The target is 3-hydroxyacyl-CoA dehydrogenase type-2 from Rhabditida. Its binding site combines a largely hydrophobic strand, open to backbone pairing, with the surrounding helices and loops.

Target sequence: MKKQMQNFEDIKEIFNVNVIGTMNVIRFACKSMLENEKDITGQRGVIINVSSVCAFDSYPNVVSFYFTFINILGLLYFSCAYSATKGAIASLTLPLAGSFGENGIRFMCIAPGIFDTQMTNSTPEESEAALNYVPFPKRYGDPLEFGSLVYHIIENRYLNGEVIRLDGATRPKL

The starting design is a 66-residue minibinder: DDDDEEEEALEEAKKQVKIFQDAIEKTLEENGLPSSKFLVVFPFSFFNGGDDSSVVGLQFTIVVFF

In silico complex, binder last:
Amino acid sequence: MKKQMQNFEDIKEIFNVNVIGTMNVIRFACKSMLENEKDITGQRGVIINVSSVCAFDSYPNVVSFYFTFINILGLLYFSCAYSATKGAIASLTLPLAGSFGENGIRFMCIAPGIFDTQMTNSTPEESEAALNYVPFPKRYGDPLEFGSLVYHIIENRYLNGEVIRLDGATRPKL
Amino acid sequence: DDDDEEEEALEEAKKQVKIFQDAIEKTLEENGLPSSKFLVVFPFSFFNGGDDSSVVGLQFTIVVFF
């Protein structure tokens, strides 16, 4: 797998999908929420964007992406552009929470690590290598654990403007 | 490098997104949040890289209305 950045058009397309696309969904969702009344708690809604741990840490061999989105990410190298887009998504969180707080709209971000999607292409050796970066628990995340965090964010009004890593403290060595 | 590999990669991405969508929906429904109150948005783009690699744009957002 090549470690080089893709050509300029590929960089633009990654940014168009990941960053511009996310901002456009936020625009549409906020417009719709503002047409509603606040509920009894003073809220209209919450928007949860999904970033990645690669926004915050270096993943030189892209092994963790193999196990999260195996065939897509296994056919792609992880570029600095991808990591930058996920950083942009994380960075949007606090400014949006600040701008829309008076409107009862919360913004949160989840930055997942390695999750078990029961991919048939992973070997036991690949799985064990990826887990070297996960101090505890020594397994991949369960999609239901992701869902549980989503539900908690919905129920906990005091979670606003923050990025939560859900990754078992995964840290690749440099 | 051919269209068949790109189609397989796209279908695999859809399966992975589906797994997370199902987990979210299951958790929310089990806790009494009706599906009419939330939307999982997943725009997906797939295009060729310059050296036989493919590049995937992945945006993933959950929108919840109160």

Every structure and effect described here comes from computation, and none has been confirmed by experiment. Each candidate makes swaps in the parent sequence, meaning the best design so far, and is compared with it. Target residues are marked as such; all others belong to the binder.

## Candidate 1

Problem: In the binder's third strand, L58 makes backbone hydrogen bonds to target N18 and K86, while I62 pairs with target I48 and touches V150. What does L58H + I62F do?

Solution: The predicted effect is negative. H58 adds a hydrogen bond to target Y82, and F62 trades target V150 for V50 and F146. The backbone bonds survive, so one or both new side chains may fit less well.

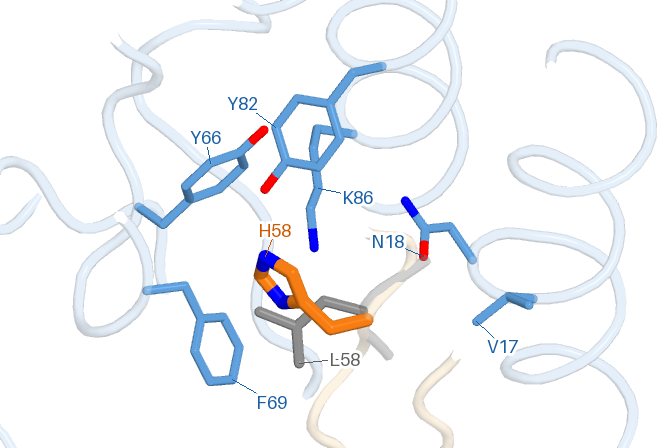
L58H near target N18, Y82 and K86, with the old side chain gray, the new one orange and target residues blue. Throughout, dashed lines are the polar contacts of just the one model drawn; the text counts only contacts that most of the models share.

## Candidate 2

Problem: Helix residue E12 rests on target M119, and F47, in the second strand, on target D10 and E13. How does E12Q + F47Q fare?

Solution: It comes out ahead in the prediction and becomes the parent sequence. Q12 only grazes target T68, and Q47 target E13. Glutamine may suit that acidic patch better than an aromatic ring, though either swap could be responsible.

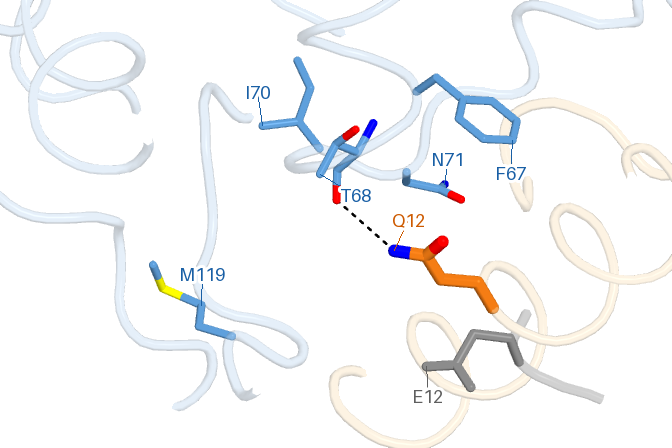
E12Q near target T68 and M119.

## Candidate 3

Problem: Helix residue E6 has no lasting target contact, while F60, in the third strand, pairs with target V50 and touches F146. What follows from E6Q + F60N?

Solution: This candidate comes out behind in the prediction. N60 keeps the backbone pairing but loses target F146, suggesting that a polar amide suits this hydrophobic spot poorly.

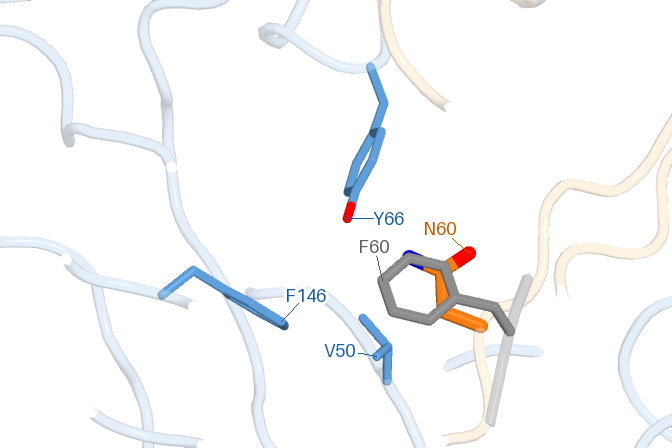
F60N with target V50, Y66 and F146.

## Candidate 4

Problem: Q12 brushes target T68, and third-strand V56 brushes target I14 and N18. What is the effect of Q12N + V56S?

Solution: The predicted effect is neutral, so the parent sequence stays. N12 skims target M119 and N121, while S56 meets target V17 and forms a backbone hydrogen bond to target N18, without evident benefit.

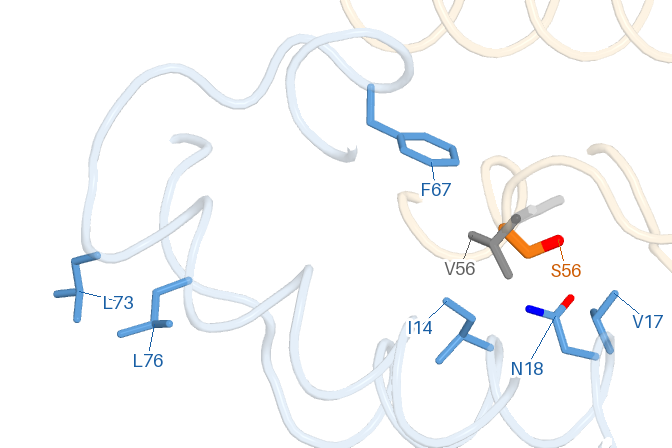
V56S near target I14, V17 and N18.

## Candidate 5

Problem: Helix residue A9 lightly touches target L73, and third-strand V55 skims target L73 and L76. Does A9S + V55S matter?

Solution: It comes out about level in the prediction and is not kept. S9 grazes target I72 and S55 lies against target V17. The old contacts were probably too light to be missed.

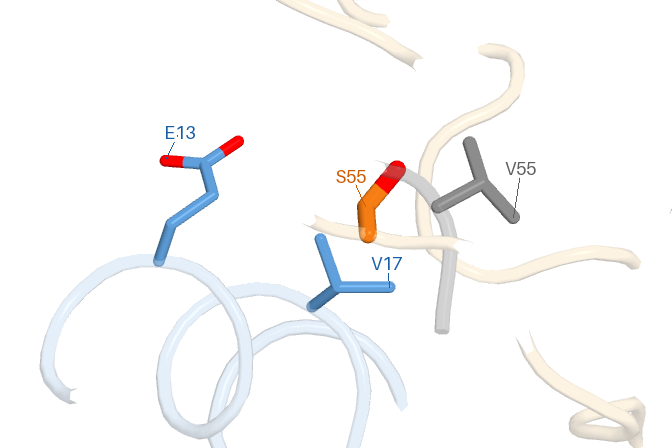
V55S beside target E13 and V17.

## Candidate 6

Problem: In the helix, D2 makes no steady contact, while L28 nestles against target V150, Y151 and I154. How does D2E + L28Y compare?

Solution: The predicted effect is strongly negative. Y28 loses target V150, I24 leaves target F146, and I62 stops packing against target I48. Despite some new helix contacts, the bulky ring probably disturbs this hydrophobic cluster.

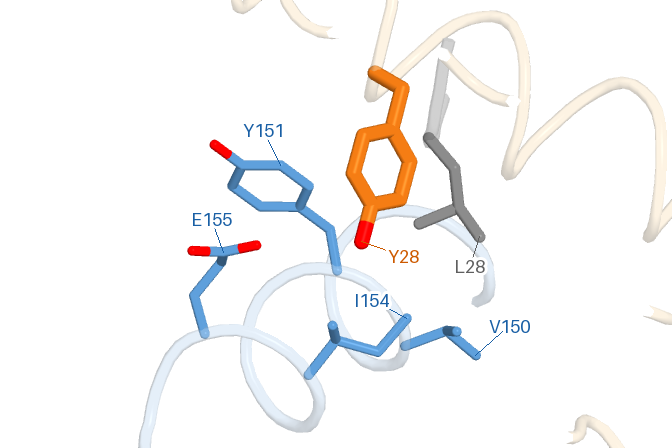
L28Y among target V150, Y151 and I154.

## Candidate 7

Problem: In the third strand, G57 grazes target N18 and Y82. Q59 touches target N18 and hydrogen-bonds to target K86 and the V50 backbone. What happens with G57E + Q59E?

Solution: The pair comes out behind in the prediction. E57 skims target F69 and E59 forms a salt bridge with target K86, but positions 59 and 60 both lose their hydrogen bonds to target V50. The charge pair may not repay that loss.

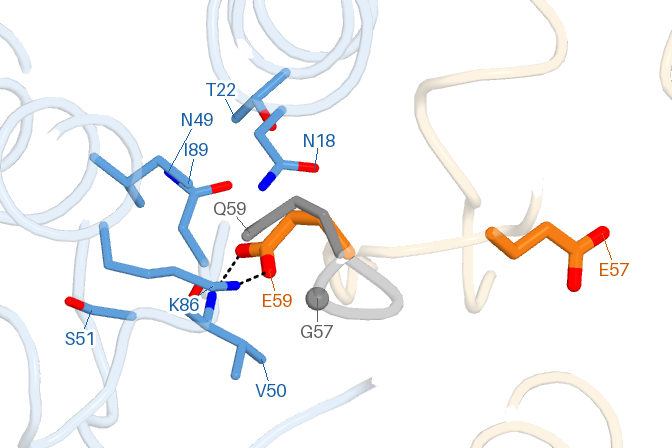
Q59E + G57E near target N18, V50 and K86.

## Candidate 8

Problem: G49, in the second strand, lacks a steady contact, and F60 sits against target V50 and F146. What does G49I + F60L bring?

Solution: The predicted effect is positive, making this the parent sequence. I49 brushes target D10 and Y77, and L60 retains the contacts of F60. The binder shifts, gaining backbone hydrogen bonds from N31 to target Y151 and from L58 to target N18. A smaller hydrophobic side chain may let it settle, but neither swap is tested alone.

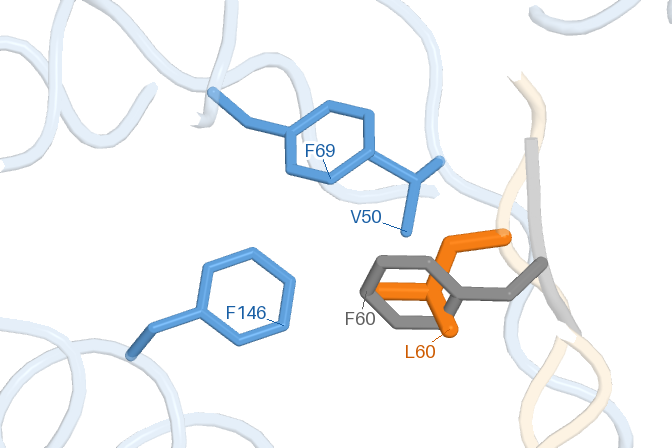
F60L with target V50, F69 and F146.

## Candidate 9

Problem: Loop residue P43 rests on target V17, and G57 skims target I14, V17 and N18. Where does P43L + G57T land?

Solution: About level in the prediction, leaving the parent sequence in place. L43 meets target G21, and T57 target I14 and Y82. Gains may be offset by the loss of the two newly acquired backbone hydrogen bonds.

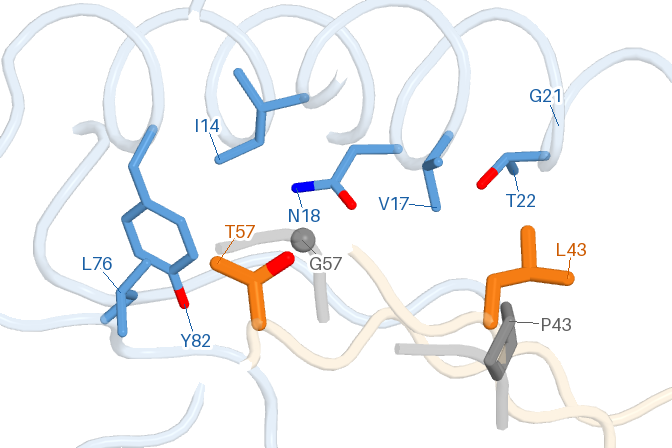
G57T + P43L near target I14, V17, G21 and Y82.

## Candidate 10

Problem: Helix residue A23 lies against target P143, and second-strand F44 grazes target V17. What comes of A23L + F44M?

Solution: The predicted effect is negative. L23 still touches target P143, M44 has no steady contact, and I62 loses its packing against target I48. Leucine may be too large here, though the contacts leave the cause unclear.

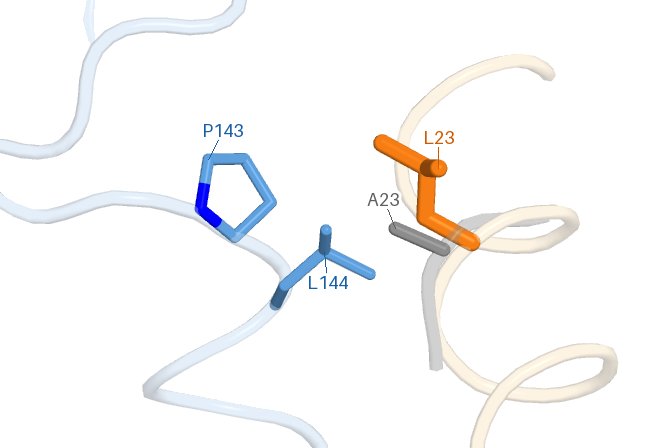
A23L beside target P143 and L144.

## Candidate 11

Problem: L58 bonds through its backbone to target N18 and K86, and Q59 hydrogen-bonds to target V50 and K86. How does L58Y + Q59T fare?

Solution: It comes out far behind in the prediction. Y58 keeps the backbone bonds, but T59 loses both hydrogen bonds and only brushes its neighbours. Threonine is probably too short to bridge them, although the tyrosine may also contribute.

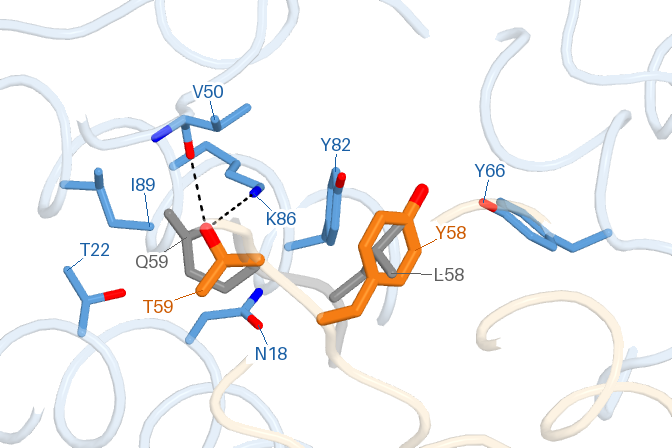
L58Y + Q59T near target N18, V50 and K86.

## Candidate 12

Problem: Loop residue F42 has no lasting contact, while V55 now packs against target L75 and L76. What does F42M + V55W do?

Solution: Its predicted effect is negative. M42 reaches target F69, and W55 leaves the two leucines for target I72. Tryptophan may be too bulky for the space valine occupies.

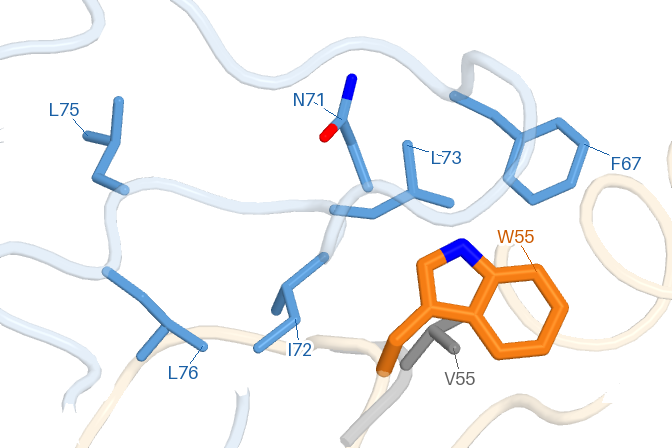
V55W near target I72, L75 and L76.

## Candidate 13

Problem: Q47 lies against target E13, and third-strand F65 against target S32 and M33. What follows from Q47V + F65Y?

Solution: The predicted effect is strongly negative. V47 touches target D10 and E13, and Y65 adds a hydrogen bond to target S32, while N31 loses its bond to target Y151. A hydrophobic residue on the acidic patch is one plausible cause.

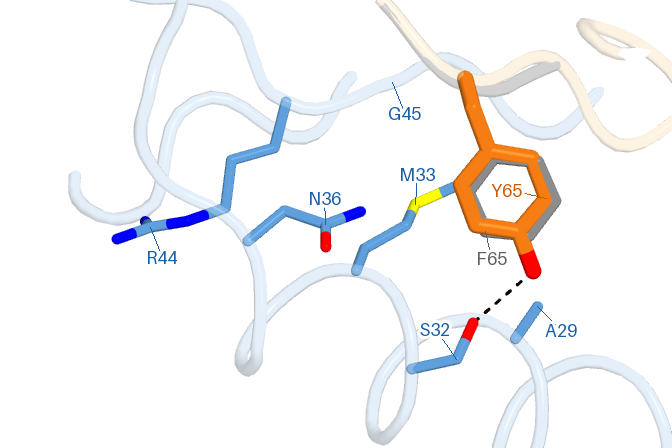
F65Y beside target S32 and M33.

## Candidate 14

Problem: A9 skims target L75, and V41, in the first strand, rests on target V25. How does A9L + V41Q compare?

Solution: In the prediction, it comes out behind. L9 has no steady contact and Q41 only grazes target V25, so the loss of a small hydrophobic contact is the likelier explanation.

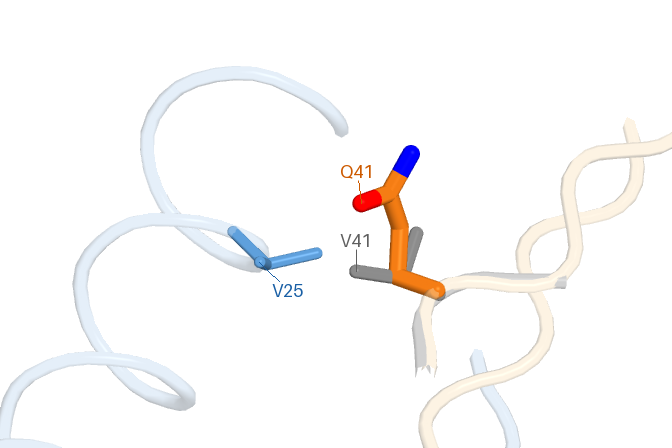
V41Q beside target V25.

## Candidate 15

Problem: F65 touches target S32 and M33. Terminal F66 pairs with the backbone of target R44 and lies across target Q43 to V46 and I154. What happens with F65Y + F66L?

Solution: The predicted effect is neutral, and neither swap is kept. Y65 again bonds to target S32. L66 retains the backbone pairing but packs only against target Q43 and G45. Tyrosine seems tolerated, pointing to Q47V as the liability in candidate 13.

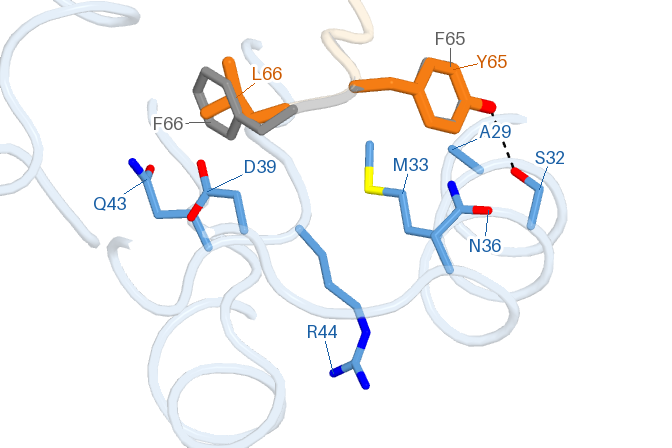
F66L + F65Y near target S32, M33, Q43 and R44.

## Candidate 16

Problem: In the helix, D4 makes no steady contact and T27 sits on target G147. What is the effect of D4E + T27V?

Solution: The prediction hardly moves, so the parent sequence stands. V27 keeps target G147 and adds L144. Valine resembles threonine in shape, which may matter more here than the hydroxyl.

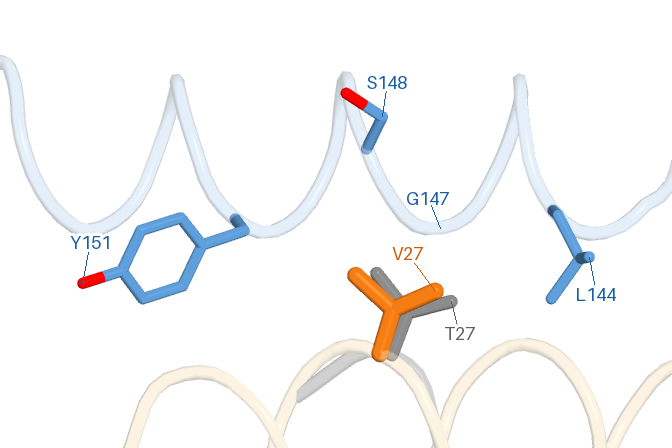
T27V near target L144 and G147.

## Candidate 17

Problem: T27 touches target G147, and F66 covers target Q43 to V46 and I154. What does the combination T27V + F66L do?

Solution: It comes out about level in the prediction and is not carried forward. V27 again adds target L144, while L66 packs less widely but stays paired with target R44. The aromatic ring at position 66 appears dispensable.

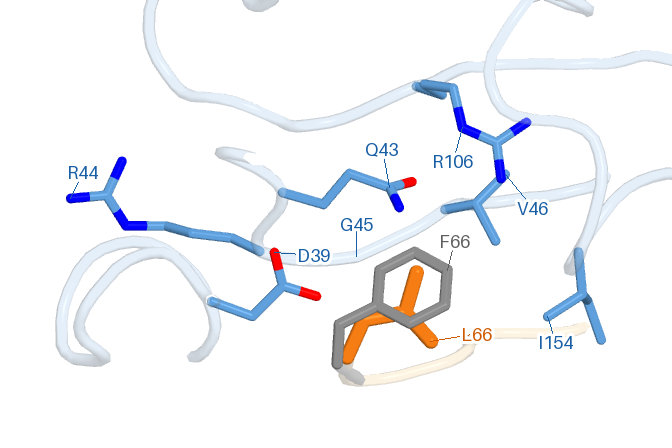
F66L near target Q43, R44, V46 and I154.

## Candidate 18

Problem: Helix residue F20 packs against target F115, P143 and F146, and L60 against target V50 and F146. Where does F20L + L60E land?

Solution: Far behind in the prediction, with the binder shifted. L20 keeps only target F146, and E60 only target V50. Shrinking one side chain and placing a charge nearby probably undermines the same hydrophobic cluster, though their shares cannot be separated.

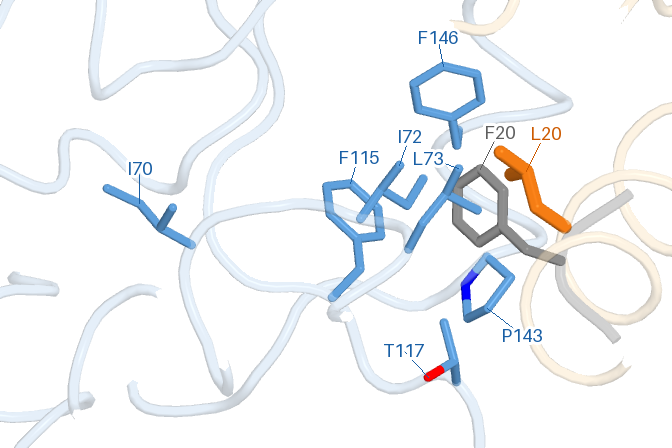
F20L among target F115, P143 and F146.

## Candidate 19

Problem: V55 rests on target L75 and L76, and F65 on target S32 and M33. What comes of V55A + F65E?

Solution: The predicted effect is strongly negative. A55 merely brushes target I14 and F78. E65 keeps target M33 and hydrogen-bonds to target S32 and N36, but these bonds apparently cannot replace the lost hydrophobic packing.

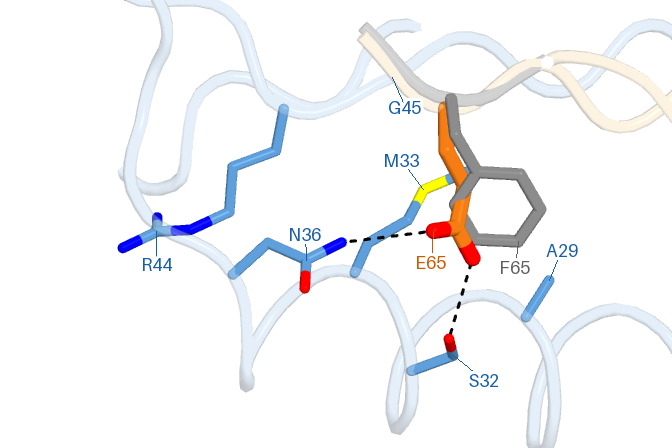
F65E beside target S32, M33 and N36.

## What the target wants

The best design is candidate 8, which carries E12Q + F47Q + G49I + F60L and comes out far ahead of the start in the prediction, with a confidently modelled interface.

Final sequence: DDDDEEEEALEQAKKQVKIFQDAIEKTLEENGLPSSKFLVVFPFSFQNIGDDSSVVGLQLTIVVFF

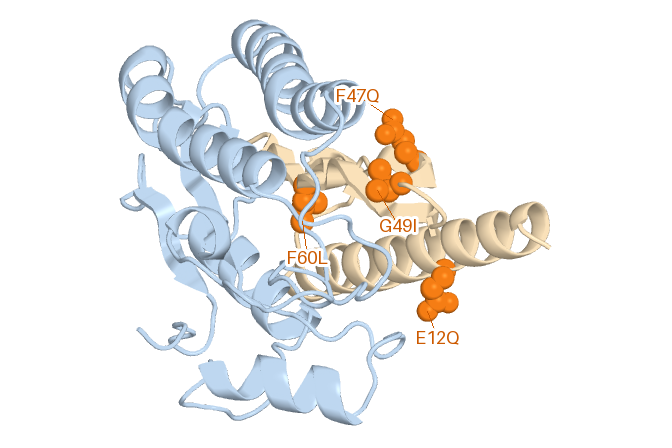
The whole final complex, with the target pale blue, the binder pale orange and side chains that differ from the start as orange spheres.

The predictions favor a binder whose positions 60, 62, 64 and 66 pair backbone to backbone with target V50, I48, V46 and R44. Position 60 does best as a hydrophobic residue, with leucine in the best design, and glutamine at 59 bridges target V50 and K86. Alongside, the helix supplies F20, I24 and L28 to the hydrophobic surface around target F146 and V150.

They also favor valine at 41 and 55, an aromatic ring at 65, and polar glutamine at 47 beside target E13. Position 27 tolerates valine, and 66 leucine. Because the swaps come in pairs, the cautions are inferences: avoid extra bulk at 23, 28, 55 and 62, polar or charged residues at 60, shorter side chains at 20 and 59, and new hydrogen bonds or salt bridges gained at the expense of hydrophobic packing or strand pairing.